Designing a nanobody against SecD

The surface covered by this nanobody lies on preprotein translocase subunit SecD from Burkholderiales, or possibly just one domain of it. It takes in a loop near the N-terminus, two short strands and parts of the neighboring helices.

Target sequence: MKAEAVLPDHVNRVEIDGVSIRKGTVAAFLASARVWTDAQAAAHAREEAERDLLDTLPSLRVLGLFDVLEIRDARLRAFVDAH

Starting nanobody: EVQLVESGGGVVQPGGSLRLSCAASGFISGLNISYWYRQAAGIERELIASIDSTGTTKYADSVKGRFTISRDNSENTMYLQMNSLRAEDTGLYYCVKLDVILFAIFGIPPVWGQGTLVTVSS

Predicted structure:
Amino acid sequence: MKAEAVLPDHVNRVEIDGVSIRKGTVAAFLASARVWTDAQAAAHAREEAERDLLDTLPSLRVLGLFDVLEIRDARLRAFVDAH
Amino acid sequence: EVQLVESGGGVVQPGGSLRLSCAASGFISGLNISYWYRQAAGIERELIASIDSTGTTKYADSVKGRFTISRDNSENTMYLQMNSLRAEDTGLYYCVKLDVILFAIFGIPPVWGQGTLVTVSS
């Protein structure tokens, strides 16, 4: 086995209950949501933001974010609820 | 502020056993991961065992079958039972805890204890 010591201070992801949780995933969701809901954003940027949003959802659910908070933007809320 | 204090290290003969303890003080969320690392002189730190808040454990191949990580929720204490000790198990053993909530929101890194020394000598 390689002796590349895994330094916890530098890890970008951890796994709990089978779900990979990225460092700062709540901030990533918010940044992507701002692009996804922006009518002035380029189509390719919104498509990328959509993929990024989907990537964060398993982590946010393990964290329980949507158990205590509700998305106010109705279109984003419907999207998150459908996935 | 979370603080971690390890204890239970000492000198033991090959084939012997030791039980390490890690007492945590301060607040940590119910979604967390606890680890034991060790470091021998001149070698990088090695992750040897982990236990998450669901009770799932993982072990490095070098200790599998000989070491057992566990916790006592009533005392906020984590343990490492080390059996069949070998000379290569000698090193400084660190308790490490990661608050997954703080990590996911703020990127806050795990907290480390000061370490407890284990010496396995003939």

Residues are numbered sequentially along each chain, not by an antibody scheme. Of the nanobody's binding loops, CDR1 and CDR3 initially cover the target's strands and helices, while CDR2 reaches target E15. The framework meets the target's N-terminal loop. All structures and changes in binding here are computed, and none is measured. Each mutant is built on and compared with the parent, the best design so far.

1. What do D52M/G107F, in CDR2 and CDR3, do to the starting design? Prediction: the modelled interface deteriorates. Binder D52 only grazes target I16 and D17, as binder G107 does target K23. Both edits add hydrophobic bulk near charged residues, which may suit these margins poorly, but the mutant cannot be placed reliably enough to tell.

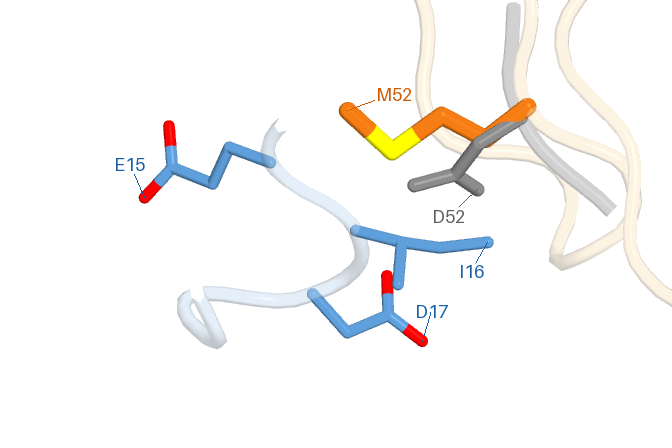
D52M beside target E15, I16 and D17, with the old side chain gray, the new one orange and target residues blue. Here and below, any dashes link polar atoms that lie close in one sampled model; the text follows the consensus of the predictions, so the two can differ.

2. How does I33E/I105R, in CDR1 and CDR3, fare? Prediction: computed affinity is far lower. In the parent, I33 rests on target V14 and I105 on target V26. The mutant has no dependable pose, plausibly because valines offer a charged group nothing to replace the water it sheds on burial.

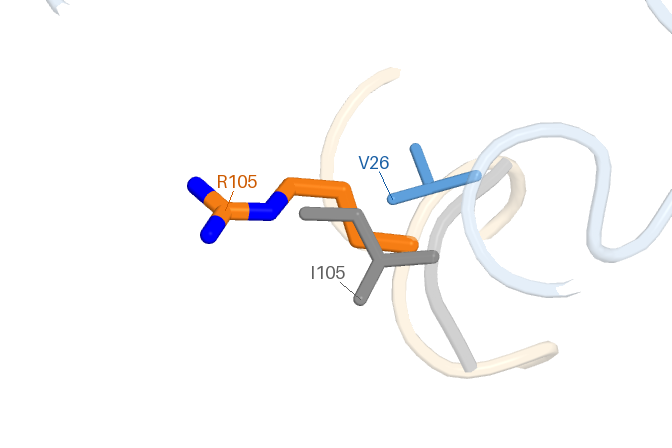
I105R near target V26, with the mutant laid onto the parent's pose.

3. What about N32V/I101V, which puts a valine in both CDR1 and CDR3? Prediction: expected affinity is lower. Binder N32 lightly touches target I16, and binder I101 just reaches target L63. One edit removes a polar amide and the other shortens a side chain, but with the mutant's placement uncertain, these faint contacts do not explain the loss.

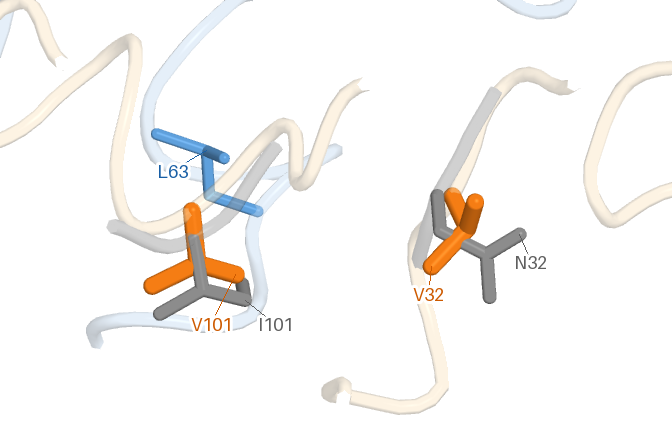
I101V and N32V, shown with target L63.

4. What follows from D52S/F103L, in CDR2 and CDR3? Prediction: the mutant has a poorer modelled interface. Binder F103 lies across target N12, R13, V14, R22 and K23, and forms a backbone hydrogen bond with target G24. Leucine probably covers this broad patch less well than a flat ring, although no trustworthy pose emerges and the edit to the peripheral D52 may contribute.

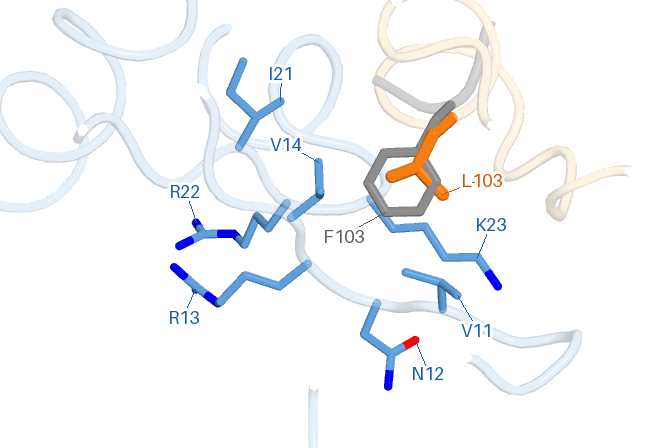
F103L among target V11 to V14 and I21 to K23.

5. How does the design respond to K58A/L98K, in CDR2 and CDR3? Prediction: modelled affinity falls. Alanine cannot keep the salt bridge between binder K58 and target E15, and the new lysine brings a charge to where L98 meets target V14. Either could be costly, and the mutant's own contacts remain unresolved.

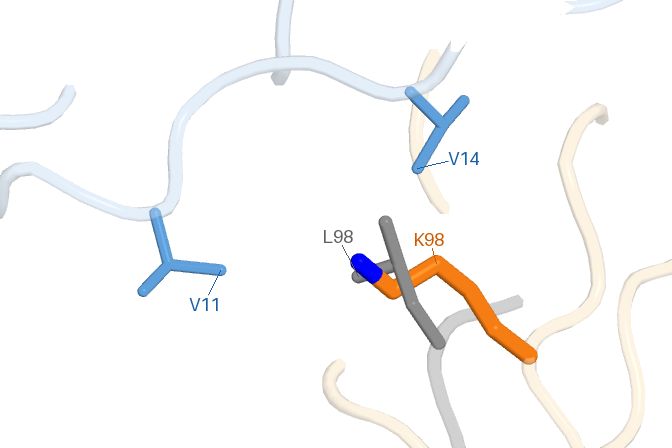
L98K beside target V11 and V14.

6. What happens with S50K/I101W, again in CDR2 and CDR3? Prediction: the modelled interface improves, and this mutant becomes the parent. Where I101 hardly reached target L63, W101 packs against it and hydrogen-bonds to its backbone, as a large ring bearing an NH can. Binder position 50 has no steady contact before or after, so tryptophan is the likelier cause, though the edits are not separated. Elsewhere, binder L47 and W112 gain contacts with target E4 and L7 respectively, while the K58 salt bridge is lost.

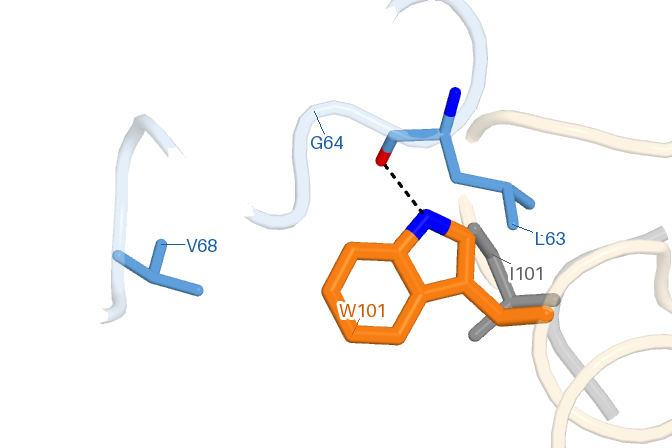
I101W with target L63, G64 and V68.

7. Where does D52F/V96K, in CDR2 and CDR3, lead? Prediction: the modelled interface deteriorates sharply. In this parent, D52 sits against target I16 and V96 brushes target P8. A bulky ring may crowd the first site, and a charge may be unwelcome at the second, but there is no reliable pose to confirm either idea.

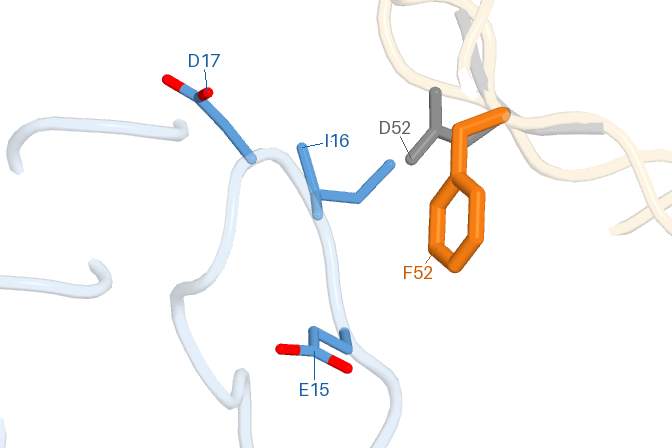
D52F near target E15, I16 and D17, with the mutant superimposed on the parent's pose.

8. What is the effect of Y59W/I108T, in CDR2 and CDR3? Prediction: computed affinity is higher, and both edits are carried forward. Neither original residue contacts the target steadily; afterward, W59 just grazes target M1 and T108 still has no steady partner. Binder F103 adds target V11, while binder L47 and L98 lose their packing on target E4 and V14. These mixed changes do not clearly explain the gain.

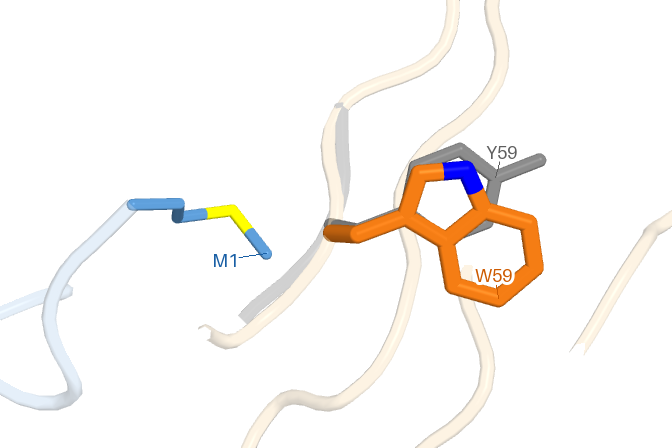
Y59W beside target M1.

9. How does CDR3 take A104K/G107E? Prediction: expected affinity drops steeply. Binder A104 touches target L63, and its backbone hydrogen-bonds to those of target G24, T25 and V26, at the start of a helix. The mutant finds no convincing pose. A long lysine may not fit so close an approach, though the glutamate introduced near target K23 could also matter.

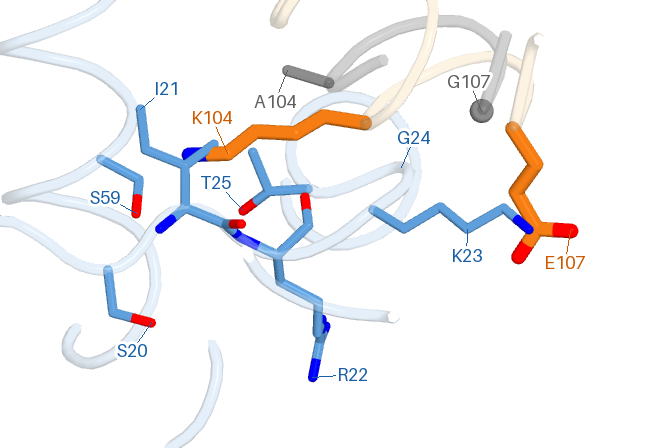
A104K and G107E laid onto the parent's pose, with target S20 to T25 and S59.

10. What comes of K58P/P110D, in CDR2 and CDR3? Prediction: the modelled interface is much poorer. Binder P110 nestles against target P8 and D9, whereas K58 now only skims target M1 and E15. Aspartate could repel target D9, and proline could distort the binder's backbone at 58. Both are inferences, since the mutant cannot be positioned with confidence.

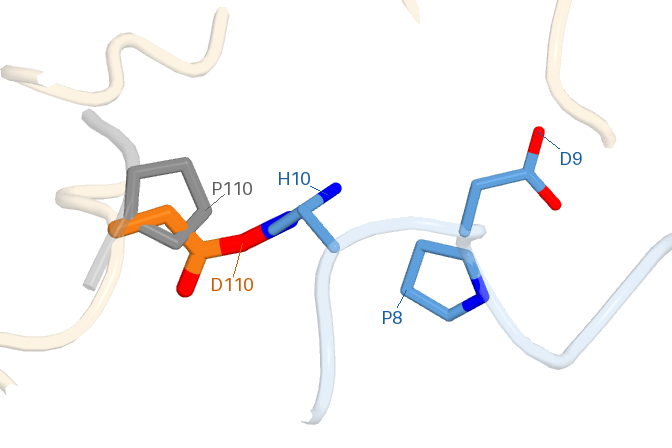
P110D beside target P8, D9 and H10.

11. Does I33V/G107N, in CDR1 and CDR3, change the picture? Prediction: modelled affinity is far lower. Binder V33 still meets target V14 and I16, while N107 packs against target K23 and hydrogen-bonds to the backbone of G24. Binder R45 gains target L7, and F103 loses target V11. The contacts do not account for so large a drop, and they show that an extra hydrogen bond is no guarantee of improvement.

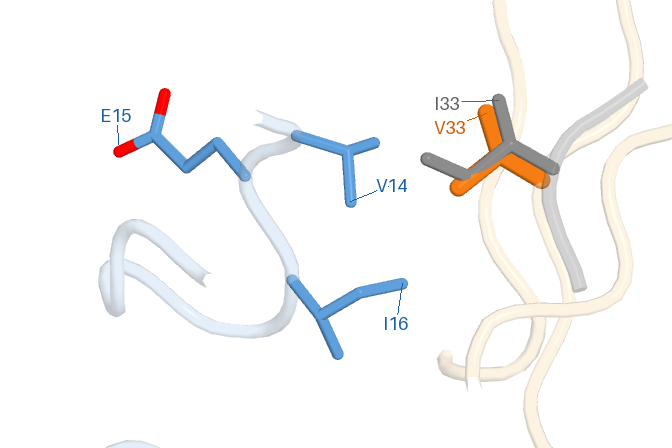
I33V with target V14, E15 and I16.

12. What does W101Y/G107W do within CDR3? Prediction: the modelled interface deteriorates greatly. In the parent, W101 spans target L63 and L65, but tyrosine reaches only L63. The new W107 lies against target K23, G24 and A27, while binder I105 loses target V26 and F103 loses target V11. The added packing apparently fails to repay the hydrophobic contacts given up.

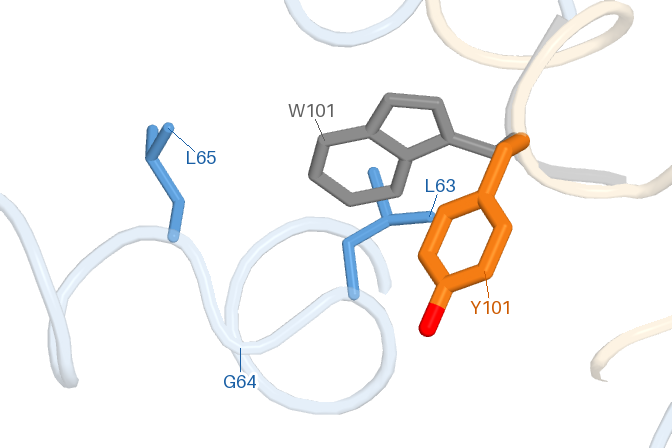
W101Y beside target L63, G64 and L65.

13. How does K58M/G107Q, in CDR2 and CDR3, compare? Prediction: computed affinity is essentially unchanged, and the parent stays. Binder M58 gives up the lysine's faint contacts with target M1 and E15, Q107 settles against target K23 and G24, and F103 again loses target V11. Position 107 can therefore accept a side chain, at least in this pairing, but with no net benefit.

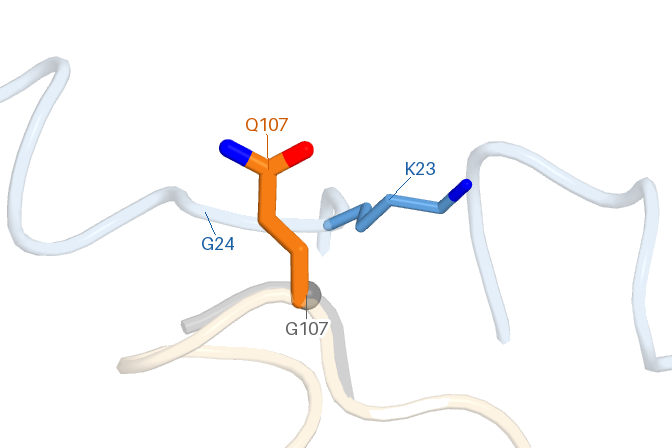
G107Q with target K23 and G24.

14. What about K50S/F103L, which restores the original CDR2 serine alongside a CDR3 edit? Prediction: expected affinity is much lower. Binder L103 keeps the backbone bond to target G24 and still touches V11, V14 and K23, but no longer covers N12, R13 or R22. Binder Y35 and W112 also lose packing on target P8 and D9. Since S50 merely brushes target M1, the missing ring is the more evident explanation, though not an isolated one.

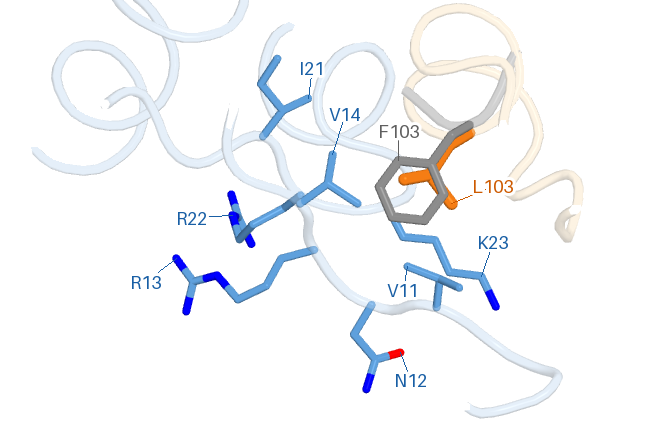
F103L with target V11 to V14 and I21 to K23.

15. And what if the pair is T54N/F103L, also in CDR2 and CDR3? Prediction: the modelled interface deteriorates severely. Binder T54 lies at the fringe of target I16 and D17, and the mutant yields no secure pose. F103L has now fared poorly with three different partner edits, which strengthens the inference that the ring matters.

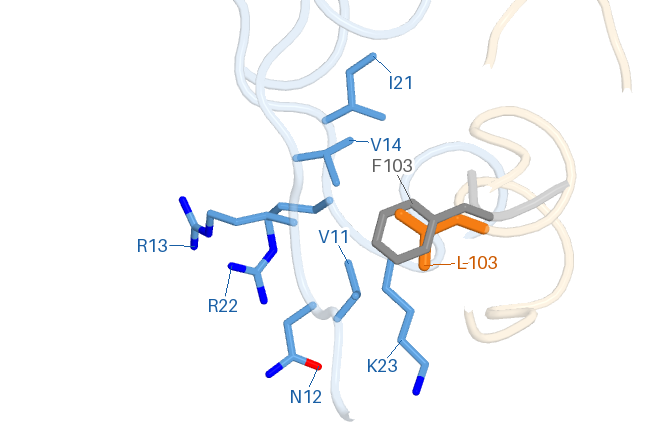
F103L amid target residues including N12, R13, V14 and R22.

16. What do the adjacent CDR1 edits G30R/L31I bring? Prediction: modelled affinity rises, making this mutant the parent. Binder L31 had come to touch only target L63, whereas I31 reaches both I16 and L63. Isoleucine branches closer to the backbone and may fit better between strand and helix. Position 30 makes no steady contact as glycine or arginine, although an indirect contribution remains possible.

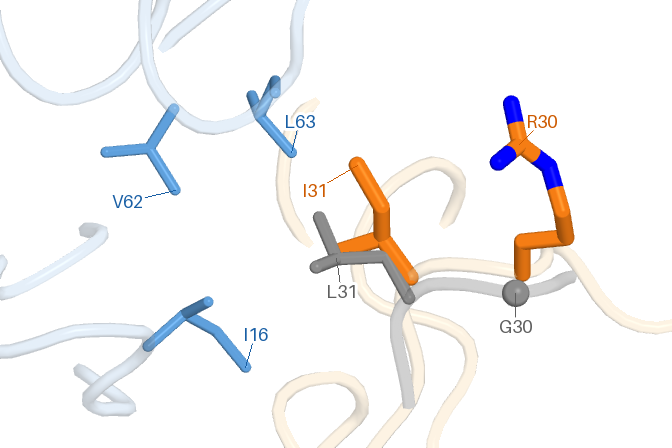
L31I and G30R with target I16, V62 and L63.

17. How does I31V/A104L, in CDR1 and CDR3, turn out? Prediction: computed affinity is far lower. Binder V31 loses target I16. L104 packs against target V14, I21, R22, K23 and L63, but the backbone bonds to target G24, T25 and V26 disappear. The pose shifts: binder Y37, K50 and D52 gain hydrogen bonds to the target's backbone, while Y37 and V100 lose packing. The larger side chain at 104 may push CDR3 out of its close fit.

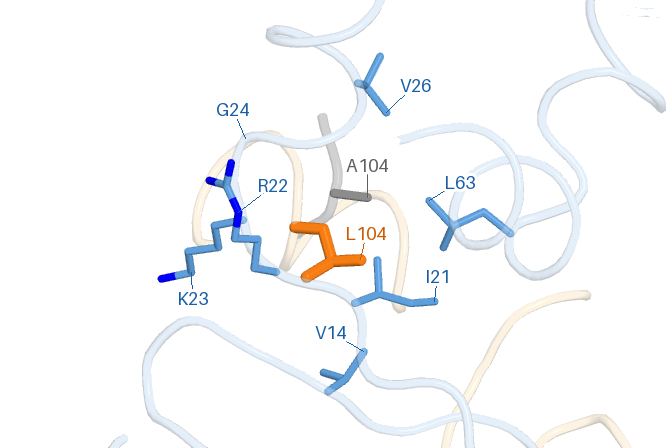
A104L among target V14, I21 to G24, V26 and L63.

The best design overall is mutant 16, which carries G30R/L31I/S50K/Y59W/I101W/I108T. Its predicted affinity is far higher than that of the starting nanobody, and its interface is modelled with moderate confidence.

Final nanobody: EVQLVESGGGVVQPGGSLRLSCAASGFISRINISYWYRQAAGIERELIAKIDSTGTTKWADSVKGRFTISRDNSENTMYLQMNSLRAEDTGLYYCVKLDVWLFAIFGTPPVWGQGTLVTVSS

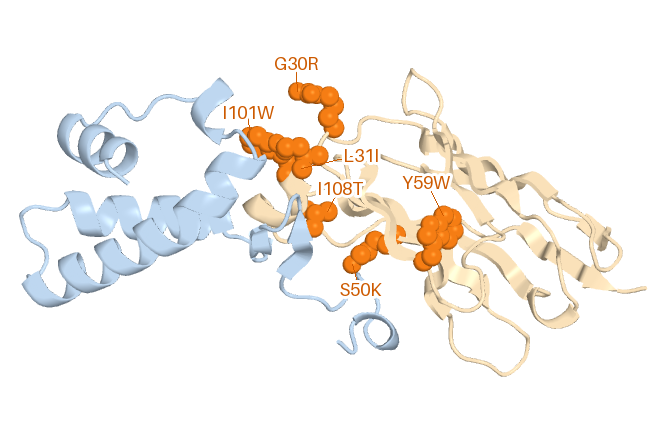
The whole final complex, with the target pale blue, the binder pale orange and side chains that differ from the start as orange spheres.

The predictions favor a largely hydrophobic binding face built around CDR3, whose backbone pairs with target G24 to V26. They prefer phenylalanine at binder position 103 to span the target's strands, a small alanine at 104, and tryptophan at 101, which in the final model covers target L63, L65 and V68 and hydrogen-bonds to the L63 backbone. Around these, the aliphatic binder residues I31, I33, V100 and I105 cover target V14, I16, I21, V26 and L63. The rings of binder Y35, Y37, P110 and W112 hold the target's loop from L7 to D9.

Because every mutant pairs two edits, advice on single positions is inferred. The predictions favor keeping charge away from binder positions 33, 98, 105 and 110, and they show no gain from replacing D52 or G107. Above all, they favor avoiding bulk at 104 and avoiding smaller side chains at 31, 33, 101 and 103.